The target is Ppa from Sediminispirochaeta, annotated as an inorganic pyrophosphatase; this sequence may be one domain of it.

Target: MSIRKYLEAQPIFQMASYDFREERTRDSVIFSGSPRRHPYDQEKMLLIVDPSGEATHFLEFLIADVAFFEALPNIVTGDGKAIPMARIWIPKGRLGIEYTPFEVADPPKHFSSIDRLNEIVNGYDR

Starting binder, a nanobody numbered sequentially along its chain: QVQLVESGGGLVQAGGSLRLSCAASGFTISNSQVWWYRQAPGKEREWVAAISPGRDYTWYADSVKGRFTISRDNAKNTVYLQMNSLKPEDTAVYYCNVQNLLSDEGIGDYWGQGTQVTVSA

A model of the two together, with the target as the first chain:
């Protein structure tokens, strides 16, 4: 069973949104994640990709660049909290910024850019 | 309290015009995706027009393209549906649906109670 066939069995509202979504996809790219307010710019939003995972990253867009969105089923965490999820359409040619948070730690032994890192923080290495 | 109130419906002759309003209170419509739907007696609810959270994007069902215009006035927290060149087949109860992408409780989804539009031949 294809996922399209499963989605077509959904309530009428979801079917109407699906048809509307196809009209919009001609010039847009789809992103999925958990939408959040931007922490300091009310004209922007964040989309948290893989919000329950260990390699969480997020995308930043202008809210004005969201052409369309639809709700997805919430992700329920192990402690029963619901994480809101959405699919958003962003027109091609618009700007997004990707942020990948990481824990500051020692570089791995086989990190291919270790020489460059040491060069940048020259006083730290020496 | 969250409320959506549609207004502007009524009886009009074919070829006439009406402007529907969908006024929001208790939340801000500026970051919302707004849909107009209609439902005639004995028929399924159908999508008519939509406006994106971004102000650049509007969409229309084929049956109303060129006749209907959706717009938003953020200062009045209101969305409009301007309906021109009305036909008897446009007779229906018109509903606005407002979806807010950035609600504190997840994605908001609000419906109005509807406003009747009747187009006489």

The site on the target combines nonpolar side chains, including P35, M45, V66, F68, F69 and I88, with charged ones such as R37, E43 and R94. All structures and outcomes here come from computer prediction, with no experiment behind them. Every swap is in the binder, and each candidate is built on and compared with the best design so far.

## Candidate 1: positions 103 and 106

The CDR3 swaps are S to K at position 103 and G to P at position 106. The serine grazes target R37, and the glycine target P84. The pair is computed to be unfavorable.

K103 finds no steady partner, and P106 only brushes target N74. Lysine may be repelled by the arginine, or proline may restrict the loop.

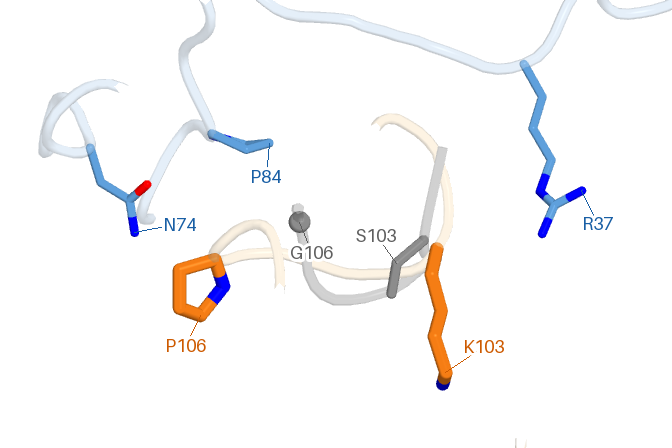
S to K at position 103 and G to P at position 106 near target R37, N74 and P84, with old side chains gray, new ones orange and target residues blue. Here and below, any dashes link polar atoms that lie close in one sampled model; some don't hold up in repeat predictions, and the text doesn't count them.

## Candidate 2: positions 30 and 103

Here S to K at position 30 joins S to G at position 103. S30, in CDR1, has no stable contact, while S103 grazes target R37. This candidate is more likely to bind, by the model, and both swaps carry forward.

K30 forms a salt bridge with target E43, and G103 still just reaches R37. The charge pair could explain the gain, though glycine may also ease the loop's shape.

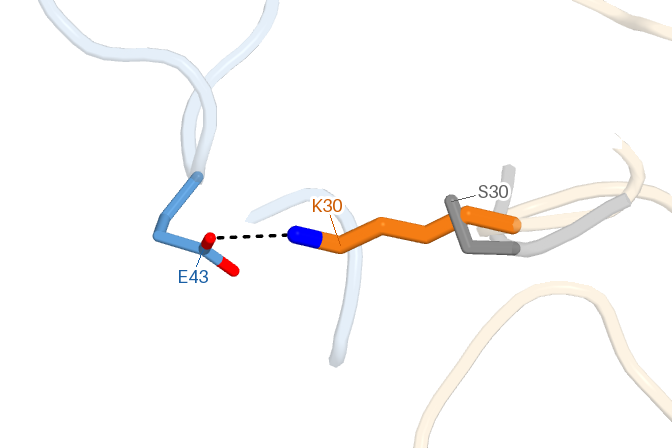
S to K at position 30, with target E43.

## Candidate 3: positions 35 and 52

W to F at position 35 comes with S to G at position 52. The CDR1 tryptophan rests against target F20 and F68, and the CDR2 serine against target A67. The change is computed to be favorable, so both swaps stay.

F35 keeps both aromatic partners, G52 lightly touches target V66 and A67, and binder Y57 gains packing against V66. Smaller residues may let CDR2 settle closer.

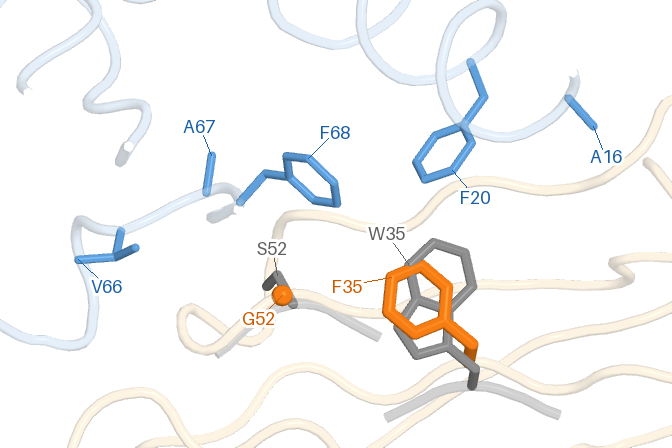
W to F at position 35 and S to G at position 52, with target F20, V66, A67 and F68.

## Candidate 4: positions 57 and 102

The swaps are Y to L at position 57 and L to Y at position 102. Y57 lies against target V66, A67 and P91 and hydrogen-bonds to R94. L102 contacts target P35, R36, M45 and I63, and its backbone bonds to R37. By the model, binding becomes less likely.

L57 retains only A67. Y102 touches R36, R37 and I63 but loses P35, M45 and the backbone bond, and binder D104 loses its salt bridge with R37. Leucine lacks tyrosine's reach and hydroxyl, while a ring may fit poorly at 102.

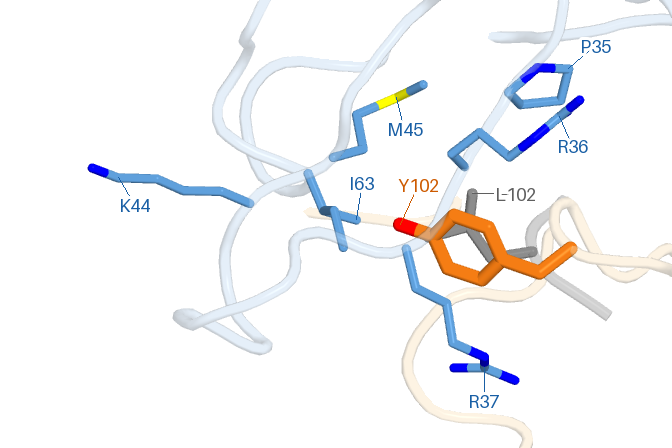
L to Y at position 102, with target P35, R36, R37, M45 and I63.

## Candidate 5: positions 101 and 109

L to Y at position 101 is paired with D to G at position 109. The leucine nestles among target P35, M45, F69 and I88; the aspartate grazes target P11. Together they are computed to be unfavorable.

Y101 keeps P35 and F69 but trades M45 and I88 for V66, and G109 has no lasting contact. Despite gains elsewhere, a flat ring may fill this patch less well than branched leucine.

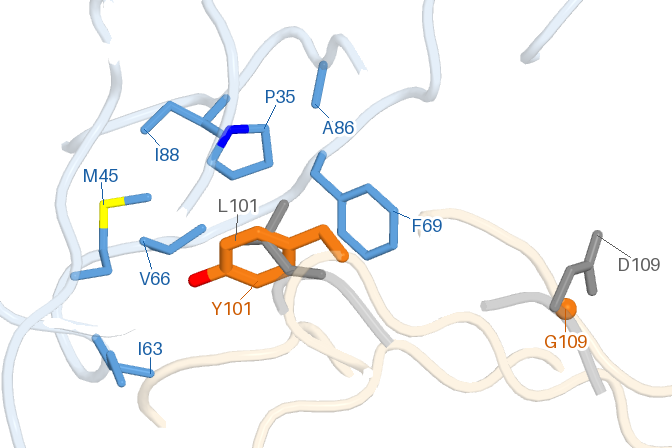
L to Y at position 101 and D to G at position 109, with target P35, M45, V66, F69 and I88.

## Candidate 6: positions 35 and 104

This candidate has F to R at position 35 and D to E at position 104. F35 sits against target F20 and F68, and D104 forms a salt bridge with target R37. It is less likely to bind, by the model.

R35 keeps only F68, and E104 hardly reaches R37. A charge may sit badly on the aromatic patch, and glutamate's extra carbon may misplace its carboxylate.

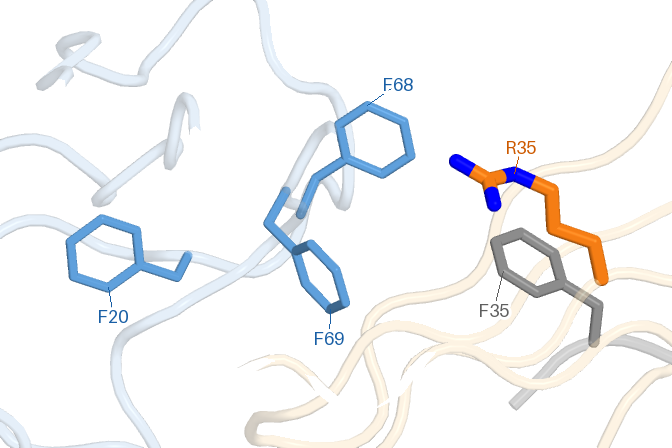
F to R at position 35, with target F20, F68 and F69.

## Candidate 7: position 100

The single swap is N to D at position 100, where the CDR3 asparagine only brushes target F69. It is computed to be favorable and joins the best design so far.

D100 makes the same faint contact, so the contacts do not explain the gain. In this model, binder F35 contacts target F68 without F20, and binder K30 bonds to the backbone of target Q42 rather than pairing with E43.

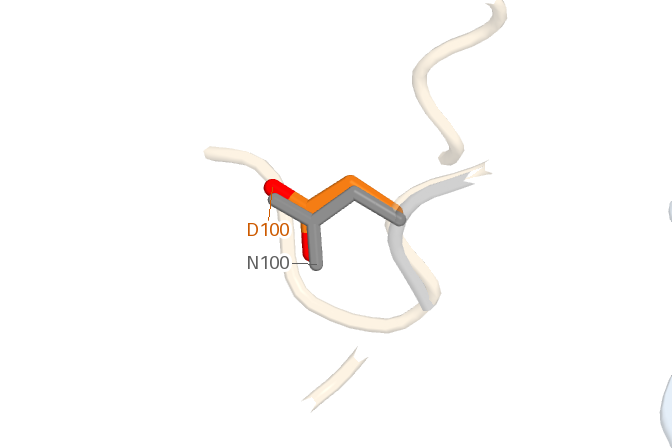
N to D at position 100, with no target residue near enough to draw.

## Candidate 8: positions 33 and 35

Q to R at position 33 accompanies F to W at position 35. Q33 lies against target F68 and F69 and hydrogen-bonds to the F69 backbone; F35 touches F68. The model makes this candidate much less likely to bind.

R33 keeps only its packing on F69, and W35 touches target F20 instead of F68. Since earlier designs accommodate tryptophan, losing glutamine's hydrogen bond is the stronger suspect, though the two bulkier residues may also crowd each other.

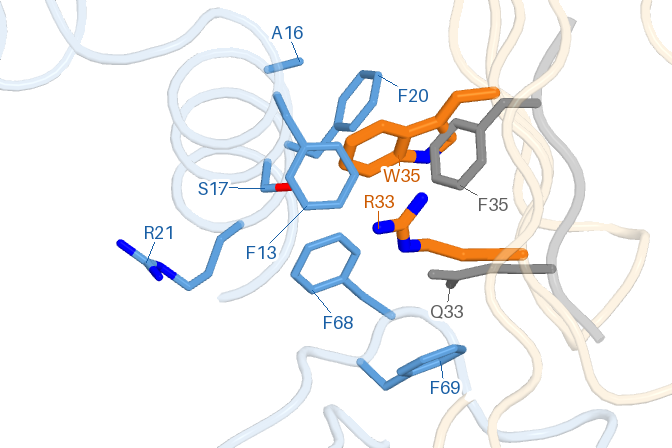
Q to R at position 33 and F to W at position 35, with target F20, F68 and F69.

## Candidate 9: position 31

N to D at position 31 changes a CDR1 residue that lightly touches target I63 and F69. The swap is computed to be unfavorable.

D31 gains a salt bridge with target R37 and packs against I63, so the contacts alone do not explain the loss. Stripping water from a charge beside isoleucine may cost more than the bridge returns.

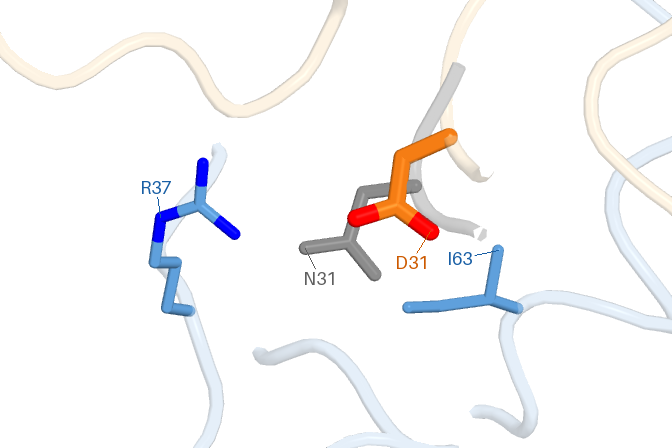
N to D at position 31, with target R37 and I63.

## Candidate 10: positions 31 and 52

N to D at position 31 returns, with G to Y at position 52. The asparagine grazes target I63 and F69, and the glycine target V66 and A67. Binding is far less likely, by the model.

The complex cannot be placed with confidence, so no new contacts can be read. D31 alone costs less, which suggests that tyrosine is too large for a space that accepts serine or glycine.

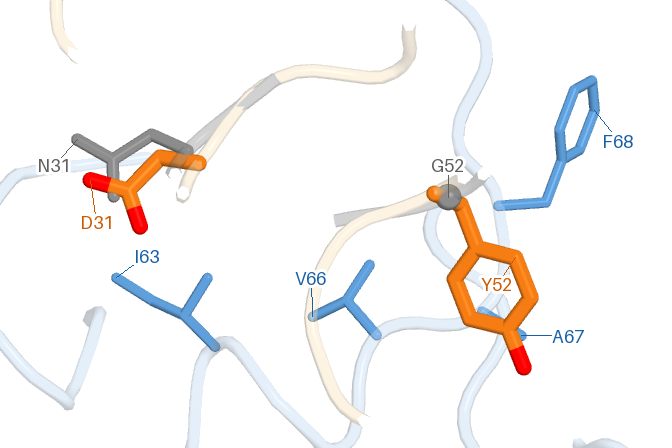
G to Y at position 52 and N to D at position 31, laid onto the earlier design's pose beside target I63, V66, A67 and F68.

## Candidate 11: positions 53 and 102

The swaps are P to I at position 53 and L to I at position 102. P53 rests on target V66 and F69; L102 contacts target P35, R36, M45 and I63 and bonds to R37 through its backbone. The combination is computed to be unfavorable.

I53 adds I63, while I102 exchanges I63 for packing on R37 and keeps its bond. Binder G54 loses a backbone hydrogen bond with target V66, and binder K30 its bond to Q42. Proline may help hold CDR2 in shape, but neither swap is tested alone.

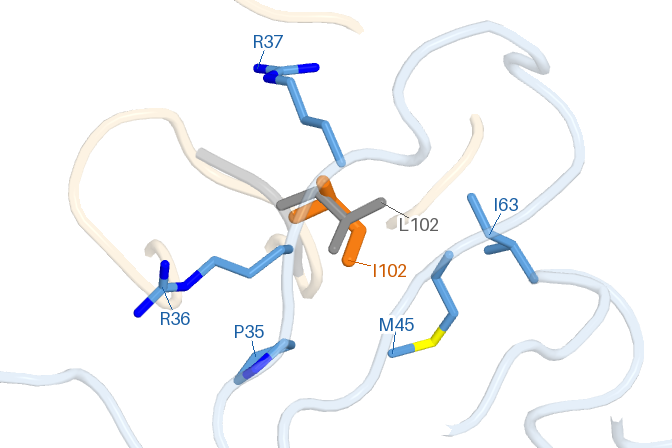
L to I at position 102, with target P35, R36, R37, M45 and I63.

## Candidate 12: positions 101 and 104

L to M at position 101 comes with D to Y at position 104. L101 contacts target P35, M45, F69 and I88, and D104 pairs with target R37. By the model, this version is less likely to bind.

M101 trades I88 for V66. Y104 lies against R37 but cannot form a salt bridge, and binder K30 loses its hydrogen bond. Either the missing charge or methionine's different fit could be responsible.

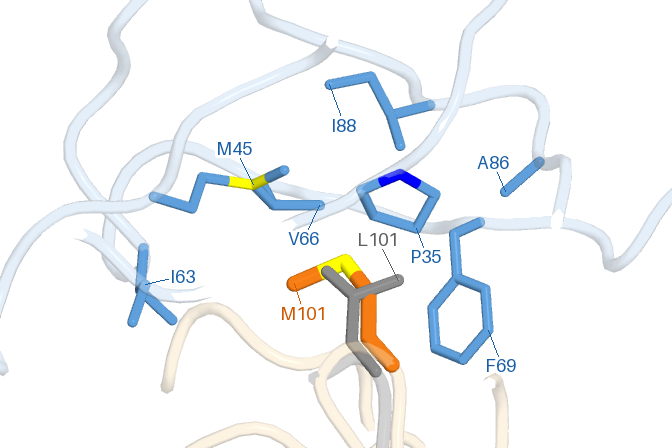
L to M at position 101, with target P35, M45, V66, F69 and I88.

## Candidate 13: positions 30 and 55

K to R at position 30 joins R to G at position 55. K30 bonds to the backbone of target Q42, while R55 has no stable partner. The change is computed to be about neutral and is not kept.

R30 merely brushes target Q42 and I63, and G55 has no steady contact. Binder G54 and Y57 also lose their hold on target V66, so these contacts and the lysine's bond may be individually modest.

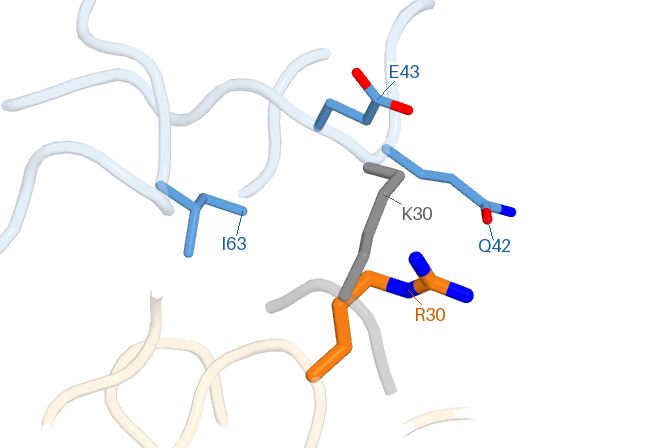
K to R at position 30, with target Q42, E43 and I63.

## Candidate 14: positions 100 and 106

Here the swaps are D to P at position 100 and G to D at position 106. The old residues graze target F69 and P84, respectively. The result is computed to be strongly unfavorable.

P100 still brushes F69, D106 has no steady partner, and binder K30 loses its bond. Such small changes hardly explain the drop; adding proline or removing glycine may distort CDR3.

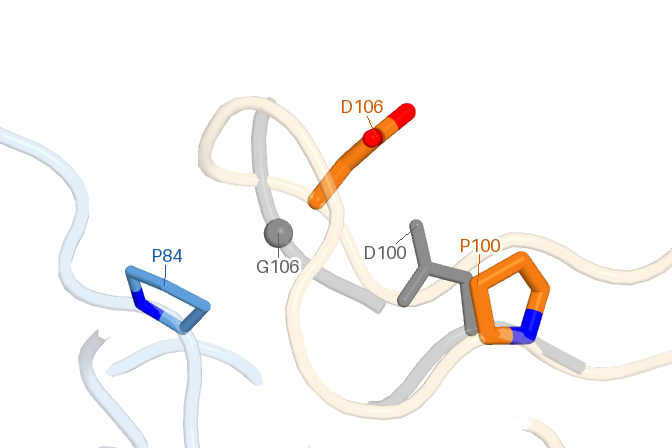
D to P at position 100 and G to D at position 106, with target P84.

## Candidate 15: position 105

E to D at position 105 shortens a CDR3 side chain with no lasting target contact. The candidate is about as likely to bind, by the model, and the glutamate stays.

D105 also finds no partner and has the same charge, which probably explains the indifference.

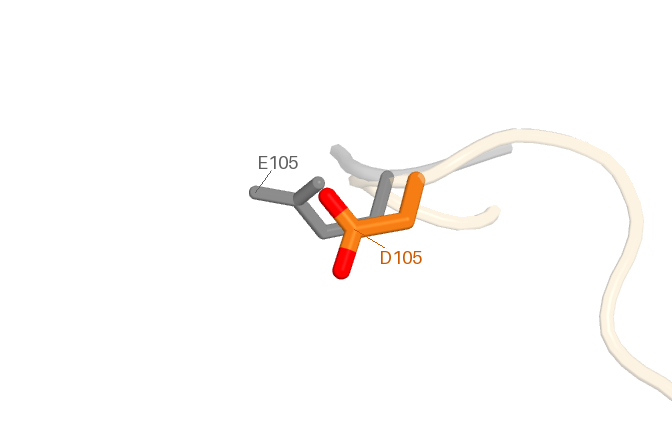
E to D at position 105, with no target residue near enough to draw.

## Candidate 16: positions 101 and 106

L to D at position 101 is combined with G to A at position 106. L101 sits among target P35, M45, F69 and I88, and G106 grazes target P84. This candidate is much less likely to bind, by the model.

The pose shifts, and D101 gives up all that packing for a salt bridge with target R37. A106 still brushes P84, while binder K30, L102 and I107 each lose a contact. A charge probably cannot replace leucine in this greasy patch, though alanine may contribute.

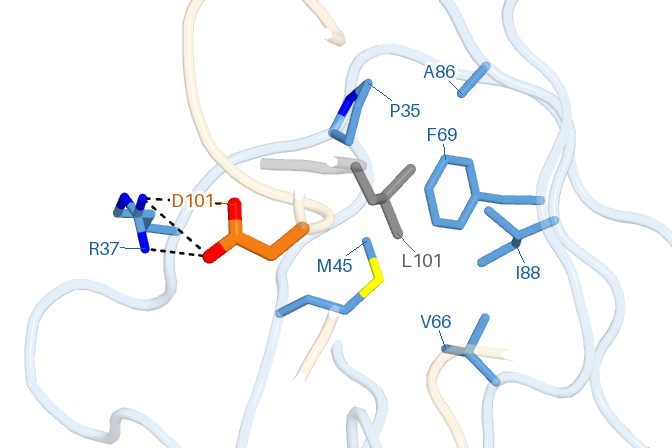
L to D at position 101, with target P35, R37, M45, F69 and I88.

## The final design and what the target wants

Candidate 7 is the best overall, with a confidently modelled interface, and is far more likely to bind than the start, by the model. It carries K30, F35, G52, D100 and G103.

Final sequence: QVQLVESGGGLVQAGGSLRLSCAASGFTIKNSQVFWYRQAPGKEREWVAAIGPGRDYTWYADSVKGRFTISRDNAKNTVYLQMNSLKPEDTAVYYCNVQDLLGDEGIGDYWGQGTQVTVSA

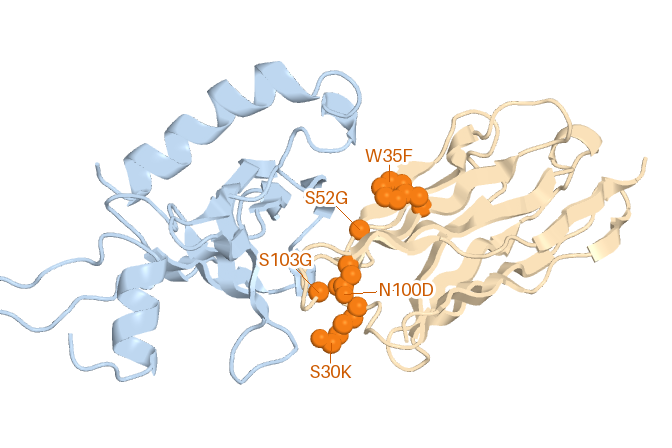
The final complex, with the target pale blue, the binder pale orange and side chains that differ from the start as orange spheres.

Since most swaps come in pairs, individual preferences are inferences. In CDR3, the predictions favor leucines at 101 and 102 against the nonpolar surface around target P35 and M45, with a short acidic residue at 104 for target R37. Binder I107 extends the packing to target A71 and A86. Aspartate at 100 and glycine at 103 and 106 may help by shaping the loop.

In CDR1, they favor Q33 bonding to the backbone of target F69, an aromatic at 35 against target F68, and lysine or perhaps arginine at 30 near target Q42 and E43. In CDR2, they favor a tiny residue at 52, proline at 53 against target V66 and F69, and a tyrosine at 57 that reaches target P91 and R94.

The predictions argue against bulk at 52, arginine at 33 or 35, rings at 101 or 102, and proline at 100 or 106. They also discourage aspartate at 31 or 101, even though each forms a new salt bridge with target R37.